# Supplementary Note: Residue Changes in a 68-Residue Minibinder Against a DUF4825 Domain-Containing Protein

## The target surface

An asparagine gives this site its character: polar, uncharged, and set in a helix with several more asparagines along it. Beside that helix runs a strand that alternates polar and greasy side chains. A binder here must satisfy amides and cover hydrophobic patches at once.

The target is a DUF4825 domain-containing protein from Bacillales, and the binder is a minibinder of 68 residues. The structures and outcomes below are all computed by a prediction model, not measured, and real binding may differ.

Target sequence: MKRITIRIISLLSLMMLLTSCSQSAESKTDLFQYKNSYVGDNSTVGNIVNELTYNNELNQISLETKKEPYGIILEYKDIDTNSIDKEMKETVITNSTFLFALIKNVDWITFKFPDKEFSVTREKIQEWYNNKLDGFENEQDLKKLIQEHLKSEETVSEFFNQ

Starting binder sequence: SILIYLLIIIIILLSMIKDPEKRRKLLRKIPLRFSIRRDDEDEEEREKFRKEVAREAIREIKKAIEEQ

A model of the two together, with the target as the first chain:
């Protein structure tokens, strides 16, 4: 009893020292175990987003499923937005690509950063990939598609100027 | 409420993990740092989901304790 109480007090003090700085997990599941999921499945959507870029800065996931078109709102916190514009744009493209590839019935995704907001529709990102988003069966091949497009600053700029 | 009780159990169980690196890895794996809600769920469904997340966290931490 007293040892448990002392450990609780010590743990609370120690938790104040925990940072949100992320380290990659030692083992990582292939995200395509979640392929063909649905946006109404809170657990599956949460598990997908927990494995995506900037997951440690994620504050809230809102699933907009009362009526079509269905969407996801991802709210991030603790990001200094003054000097990371390129990184935010790459995160928007990367995370929306995975979400649209894995979740069948989501039509739009909105990314809320502290100072900025980006919205992506399934239609827009599929057109940007020349309709090559469907048919991926593993995480590695999808990452390759994403990186091929992220390498070109011009191609990334065209996505956000549409 | 049951959710508060489950959160206290999580804190106690995390204190039993001796390796700080394992503790941090578990905290990142458990989706407790963000909330998820659906606009067509009611408060009862949301509470039920939070309890299930907490119970799964307890299972993962117990598994880690048994492995050390």
């Amino acid at each position: 009893m007293k040892r448990i109480t002392i450990r609780i007090i010590s743990l609370l003090s120690l938790m104040m020292l925990l940072t949100s700085c992320s380290q990659s997990a030692e083992s990582k599941t292939d995200l395509f175990q979640y392929k063909n999921s649905y946006v109404g499945d809170n657990s599956t959507v949460g598990n997908i987003v927990n494995e995506l870029t900037y997951n440690n800065e994620l504050n809230q996931i809102s699933l907009e499923t009362k009526k079509e078109p269905y969407g996801i709102i991802l709210e991030y916190k603790d990001i200094d937005t003054n000097s990371i514009d390129k990184e935010m744009k790459e995160t928007v493209i990367t995370n929306s690509t995975f979400l649209f590839a894995l979740i069948k019935n989501v039509d739009w995704i909105t990314f809320k950063f502290p100072d900025k907001e980006f919205s992506v529709t399934r239609e827009k990102i599929q057109e940007w990939y020349n309709n090559k988003l469907d048919g991926f069966e593993n995480e590695q091949d999808l990452k390759k598609l994403i990186q091929e497009h992220l390498k070109s600053e011009e191609t990334v700029s065209e996505f956000f100027n549409q | 409420s049951i959710l508060i009780y489950l959160l206290i159990i999580i804190i106690i169980l995390l204190s039993m993990i001796k390796d700080p690196e394992k503790r941090r890895k578990l905290l990142r794996k458990i989706p407790l740092r963000f909330s998820i809600r659906r606009d067509d769920e009611d408060e009862e469904e949301r509470e039920k989901f939070r309890k299930e997340v907490a119970r799964e966290a307890i299972r993962e931490i117990k598994k880690a304790i048994e492995e050390q």

The asparagine in question is target N42. Its helix continues through S43, G46, N47 and N50, and the neighbouring strand carries Q60, I61, L63 and E64. The starting binder has no dependable predicted placement on this surface, so its contacts cannot be listed. It is the first incumbent, the design each change is judged against.

## The binder's first strand and the loop after it

Trial 1 is E to D at position 41, in the loop after the binder's first strand. With no reliable placement, E41's contacts are unknown. Honestly, the E41D mutant looks like a step backward in the prediction, and the incumbent stays. The new model is no more settled. Both residues are acidic, so the shorter side chain, rather than charge, may be what matters.

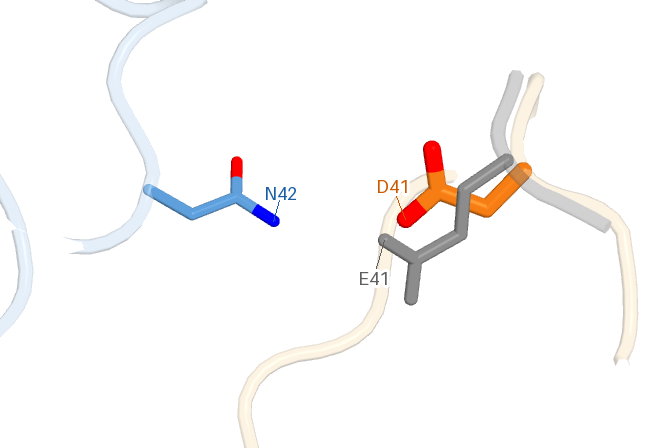
Close-up of E41D, with the old side chain in gray, the new one in orange and target residue N42 in blue. The close-ups each come from a single predicted structure, whose polar contacts are dashed; the text counts only contacts that most of the models share.

Trial 2 is I to Y at position 36, in the strand itself. I36 is a branched, nonpolar residue whose contacts are again unresolved. Built from the incumbent, the I36Y variant is predicted to be the weaker binder toward the target, and it is set aside. No trustworthy contacts appear for Y36. Tyrosine is both larger and more polar than isoleucine, and either property could be at fault.

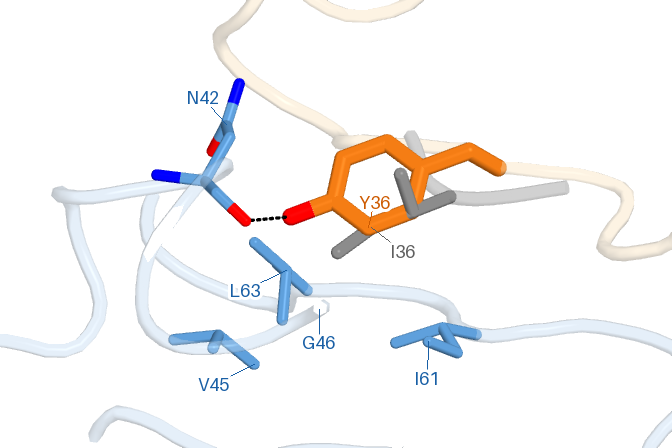
Close-up of I36Y, with target residues N42, V45, G46, I61 and L63.

Trial 3 is R to Q at position 38, two residues along the same strand. What R38 touches is not yet known. The verdict on the R38Q variant is a predicted impaired binder, and the incumbent is kept. The placement remains unclear. Glutamine keeps some polarity but gives up the positive charge and some length, a plausible though unproven cause.

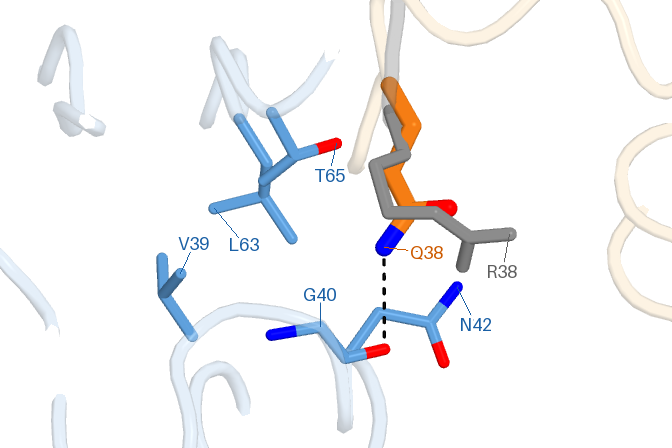
Close-up of R38Q, with target residues V39, G40, N42, L63 and T65.

Trial 4 returns to position 36, now I to Q, with the contacts of I36 still undefined. What I36Q does, basically, is reduce predicted binding, so I36 remains. The model gives Q36 no firm contacts either. An uncharged but polar side chain seems a poor substitute for a nonpolar one here.

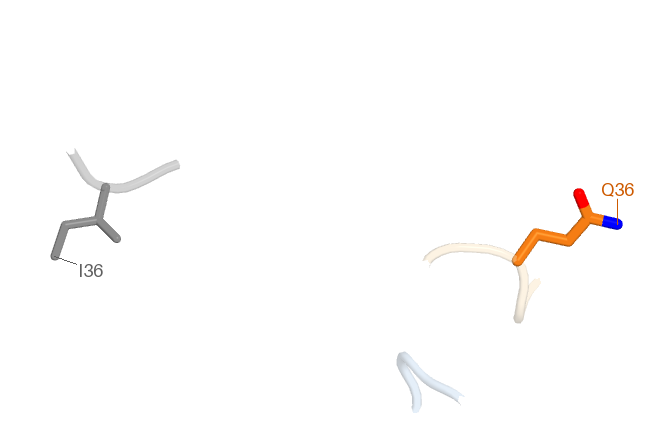
Close-up of I36Q, the old binder laid onto the new pose, with no target residue close enough to be drawn.

Trial 5 is D to K at position 39, where the strand gives way to the loop. D39 has no established partners at this stage. Applied to this binder, D39K is predicted to be detrimental to binding the target, and D39 is retained. K39 has no reliable contacts to examine. The change reverses the charge and lengthens the side chain together, so the cause stays open.

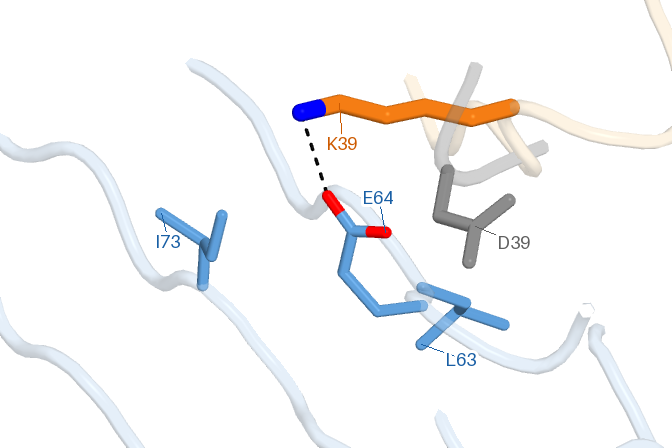
Close-up of D39K, the old binder laid onto the new pose, with target residues L63, E64 and I73.

Trial 6 is I to F at position 36, from the same unresolved starting point. The I36F variant should bind the target less tightly than the incumbent, by prediction, and is not carried forward. F36 gains no dependable contacts. Phenylalanine is nonpolar, so polarity cannot be the whole story at this position; the bulk of an aromatic ring may also be unwelcome.

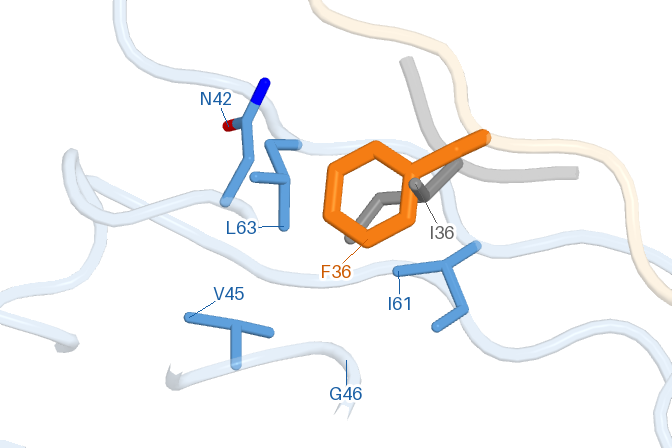
Close-up of I36F, with target residues N42, V45, G46, I61 and L63.

Trial 7 is R to M at position 38, where R38 still has no defined contacts. Honestly, the R38M mutant looks like an improvement in the prediction, and it becomes the incumbent. The placement is now clear enough to read: M38 lies against target N42, L63 and T65. Methionine's long, nonpolar side chain plausibly suits L63, though without a reliable earlier pose the comparison is limited.

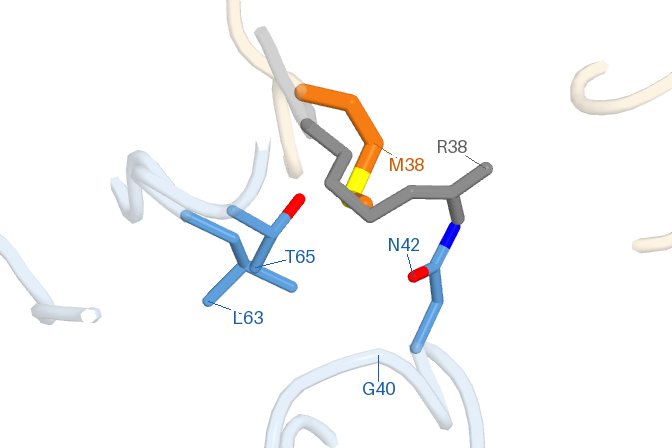
Close-up of R38M, with target residues G40, N42, L63 and T65.

## Helix 2 and its junction with the strand

Trial 8 is P to E at position 20, near the start of the binder's helix 2. P20 makes no lasting contact with the target. Built from the incumbent, the P20E variant is predicted to be neither stronger nor weaker toward the target, and the incumbent stays. E20 makes no lasting contact either, which fits a position away from the interface.

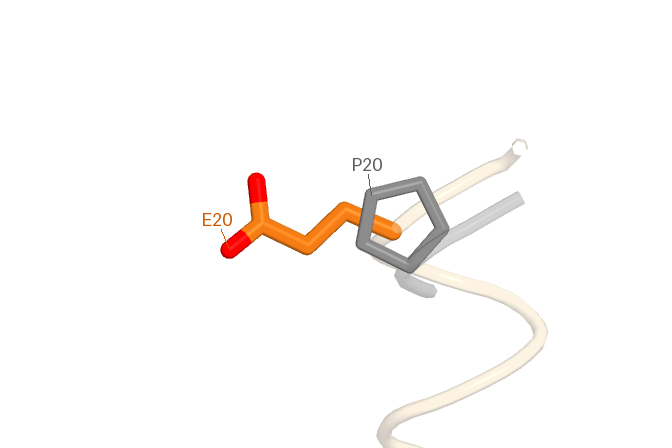
Close-up of P20E, with no target residue close enough to be drawn.

Trial 9 is S to L at position 35, the end of helix 2 just before the strand. The backbone of S35, not its side chain, hydrogen-bonds to target Q60. The verdict on the S35L variant is a severely impaired binder, as predicted, and S35 is kept. The reliable placement disappears. Leucine is much larger than serine, and its bulk may disturb the close backbone approach to Q60.

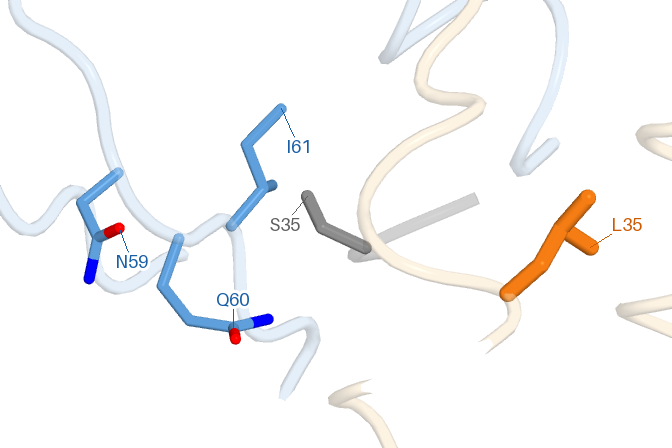
Close-up of S35L, the variant laid onto the earlier design's pose, with target residues N59, Q60 and I61.

## The strand and helix 3

Trial 10 combines I to V at position 36 with F to Y at position 49, in helix 3. I36 covers target I61 and L63, while F49 rests on N42. What I36V and F49Y do together, basically, is boost predicted binding, and both are carried forward. V36 and Y49 keep the same neighbours as the residues they replace. Elsewhere, binder K29 gains a salt bridge with target E51. That added charge pairing may help, but the pair was not tested separately, so neither change can claim the gain.

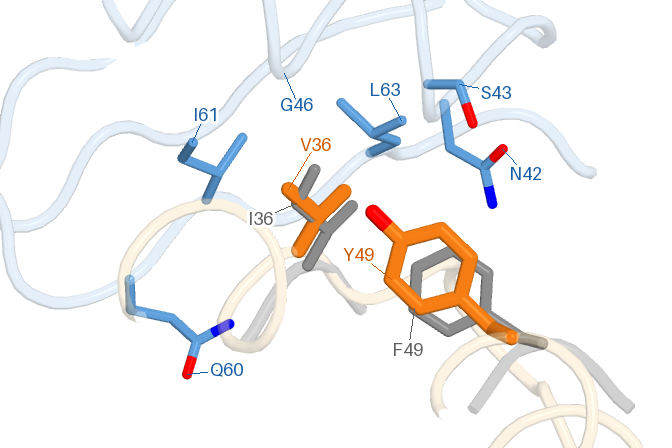
Close-up of I36V and F49Y, with target residues N42, S43, G46, Q60, I61 and L63.

Trial 11 is E to L at position 56, further along helix 3. E56 has only a marginal contact with target S43. Applied to this binder, E56L is predicted to be strongly detrimental to binding the target, and E56 stays. The model loses its confident placement. Swapping a charged residue for a greasy one may be unfavourable here, but so slight a contact does not explain so large a loss.

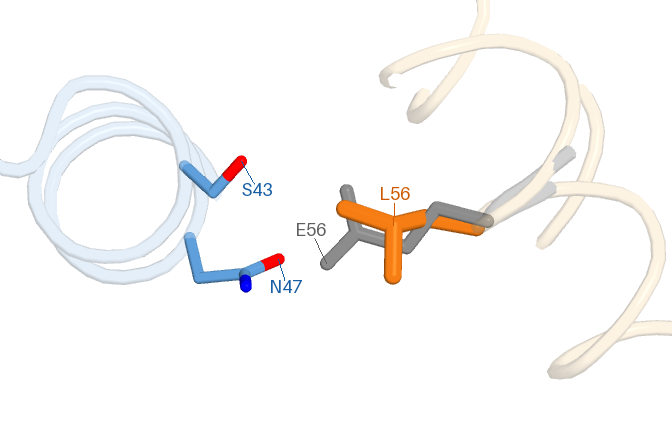
Close-up of E56L, the variant laid onto the earlier design's pose, with target residues S43 and N47.

Trial 12 joins K to L at position 29, in helix 2, with E to K at position 56. K29 hydrogen-bonds to target N50 through its backbone, lies against N50, and forms the salt bridge with E51; E56 grazes S43. The double variant should bind the target far less tightly than the incumbent, according to the prediction, and is dropped. No dependable contacts survive. Leucine cannot pair with E51's charge, which may contribute, but the two changes cannot be separated.

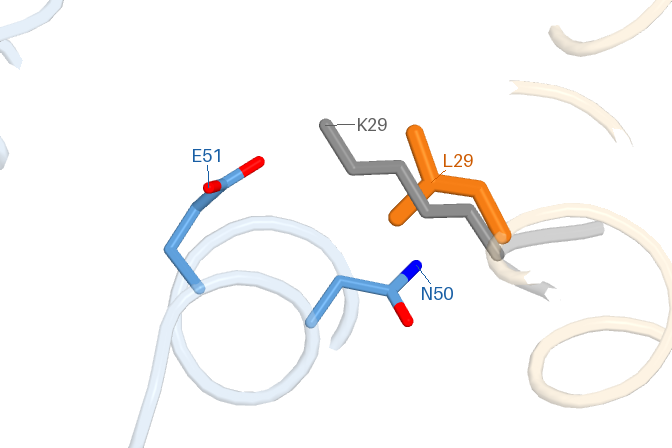
Close-up of K29L, the variant laid onto the earlier design's pose, with target residues N50 and E51.

## Position 38, between G40 and L63

Trial 13 is M to R at position 38, restoring the starting residue in a binder that now carries V36 and Y49. M38 touches target G40, N42, L63 and T65. Honestly, the M38R mutant looks like an improvement in the prediction, and R38 is carried forward. The pose shifts. R38's side chain hydrogen-bonds to the backbone of G40 and to N42, while still lying against G40, L63 and T65. V36 now reaches N42, and binder D40 contacts and hydrogen-bonds to T65; R33 loses G46. Arginine probably gains by adding polar bonds while its long chain still covers L63.

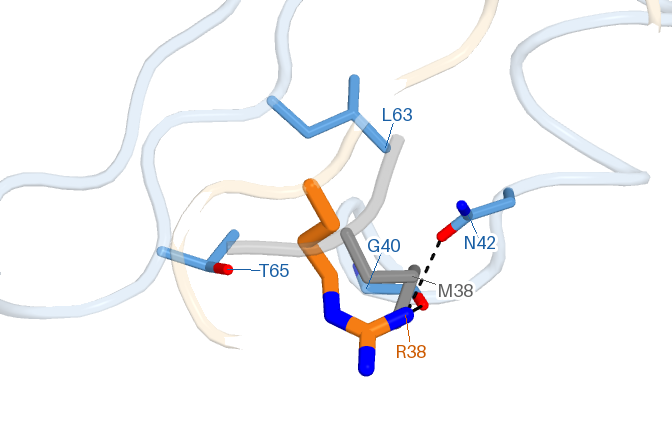
Close-up of M38R, the old binder laid onto the new pose, with target residues G40, N42, L63 and T65.

Trial 14 is R to D at the same position, putting all those R38 contacts at stake. Built from the incumbent, the R38D variant is predicted to be the weaker binder toward the target, and R38 stays. D38 touches L63 and T65 and hydrogen-bonds to T65, but G40 and N42 are lost. The pose shifts again: R33 regains G46, while D39 and D40 lose their hydrogen bonds to T65. Aspartate is probably too short to replace arginine's reach.

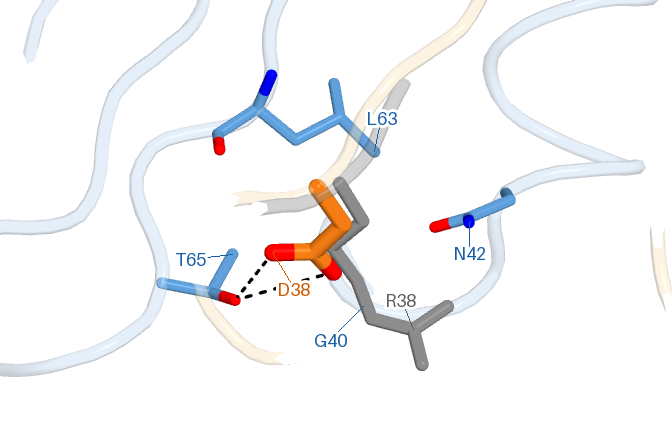
Close-up of R38D, with target residues G40, N42, L63 and T65.

## The outer part of helix 2

Trial 15 is K to E at position 22, in helix 2. K22 has no lasting target contact. The verdict on the K22E variant is an equivalent binder, as predicted, so the incumbent is kept. E22 also stays clear of the target, although the pose shifts and R33 comes to rest on G46 and N50. Even a reversed charge seems to matter little at a position without direct contacts.

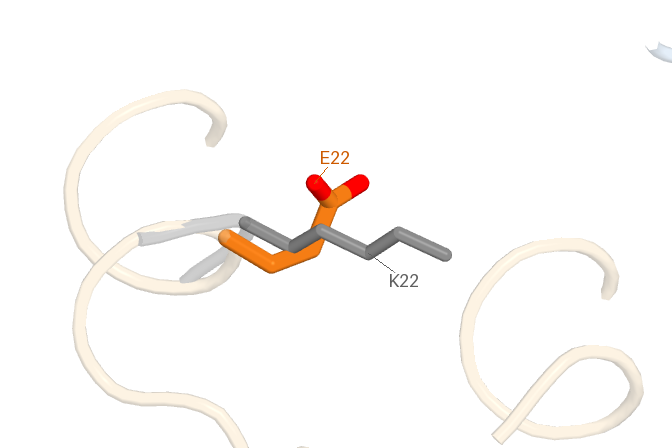
Close-up of K22E, the old binder laid onto the new pose, with no target residue close enough to be drawn.

Trial 16 is P to R at position 31, in the same helix but nearer the strand. P31 makes no steady contact with the target. What P31R does, basically, is boost predicted binding by a large margin, and it becomes the incumbent. R31 makes no steady contact of its own. Instead, nearby R33 hydrogen-bonds to target S43 and rests on S43 and G46. Proline fits poorly within helices, so its removal may let helix 2 present R33 better.

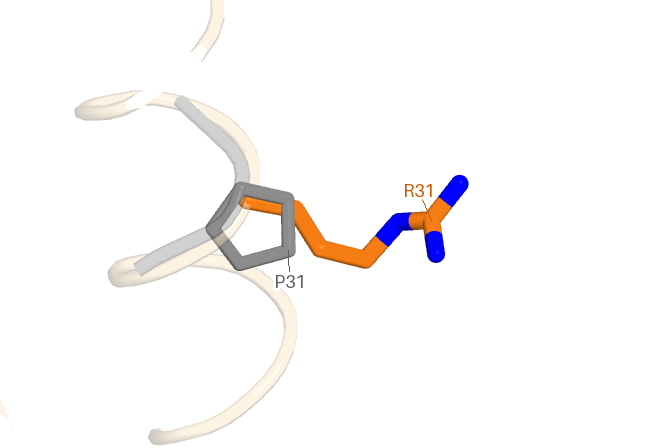
Close-up of P31R, with no target residue close enough to be drawn.

## Helix 3 against N42

Trial 17 is Y to T at position 49, where Y49 lies against target N42 and S43. Applied to this binder, Y49T is predicted to be detrimental to binding the target, and Y49 is retained. T49 keeps N42 but not S43. E56 gains hydrogen bonds to S43 and N47, while R33 loses its contacts with S43. Threonine is smaller and lacks the aromatic ring, so it probably covers less of this surface.

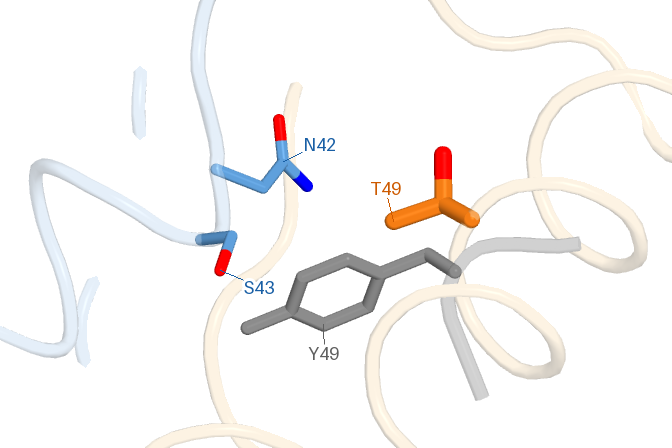
Close-up of Y49T, with target residues N42 and S43.

## The face of helix 2

Trial 18 pairs L to I at position 32 with R to L at position 33. L32 covers target N50, L58 and I61; R33 hydrogen-bonds to S43 and N47 and lies against S43 and G46. The double variant should bind the target more tightly than the incumbent, by prediction, and both changes are carried forward. I32 now meets G46, N50, N55 and L58, while L33 keeps S43 and G46. R28 gains a hydrogen bond to N50 and contact with N55, and R31's side chain bonds to the backbone of N56. K29 loses its backbone bond to N50 and its salt bridge with E51, and S35 no longer rests on Q60. The new arginine bonds may outweigh these losses, but neither change was isolated.

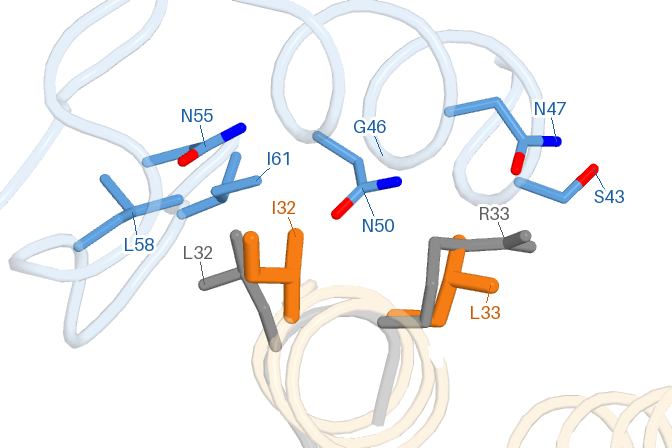
Close-up of L32I and R33L, with target residues S43, G46, N47, N50, N55, L58 and I61.

## The assembled interface

The variant from trial 18 is the overall best, predicted to be far better than the starting binder and confidently placed. It differs from the start by V36, Y49, R31, I32 and L33; position 38 is arginine in both.

Final binder sequence: SILIYLLIIIIILLSMIKDPEKRRKLLRKIRILFSVRRDDEDEEEREKYRKEVAREAIREIKKAIEEQ

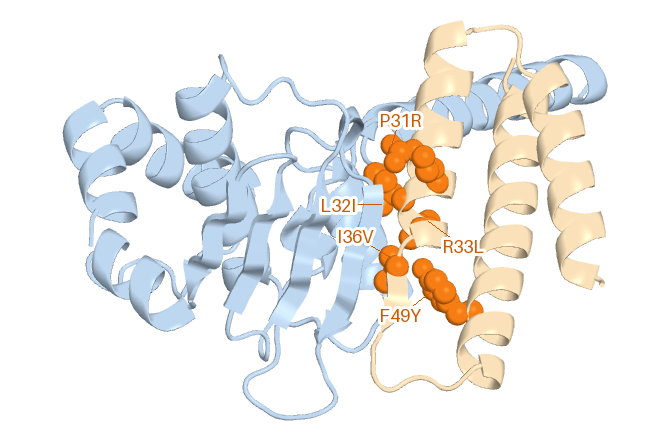
The whole final complex, with the target in pale blue, the binder in pale orange and the side chains that differ from the start as orange spheres.

## What this target wants from a binder

The predictions favor a strand that pairs with the target's I61 and L63, flanked by two helices. R37 makes those backbone pairings in the final model. At position 36, a compact, branched nonpolar residue is favored: V36 covers I61 and L63, whereas tyrosine, phenylalanine and glutamine all fared worse than isoleucine. Valine's own edge over isoleucine is unproven, because it arrived with Y49.

Position 38 wants length. Arginine reaches the G40 backbone and N42 while covering L63, and methionine did well in an earlier version; glutamine and aspartate did not. The small S35 should stay, since leucine there was very costly. In the following loop, the predictions favor keeping D39 and E41. D39 bonds to T65 and K66 despite sitting near the like-charged E64, yet lysine was worse there.

On helix 3, an aromatic residue at position 49 suits N42 and S43 better than threonine. E56 is best left alone: leucine was very damaging, and lysine failed alongside K29L.

On helix 2, arginine is strongly preferred to proline at position 31. R24, R28 and R31 then serve the polar stretch around N50 and N56, while the nonpolar I32 and L33 cover G46, L58 and S43, though those last two changes share their credit. Positions 20 and 22, away from the target, tolerate change but offer little predicted gain.

Avoid, then, bulk at positions 35 and 36, short side chains at 38, and the loss of acidic residues at 39 and 56.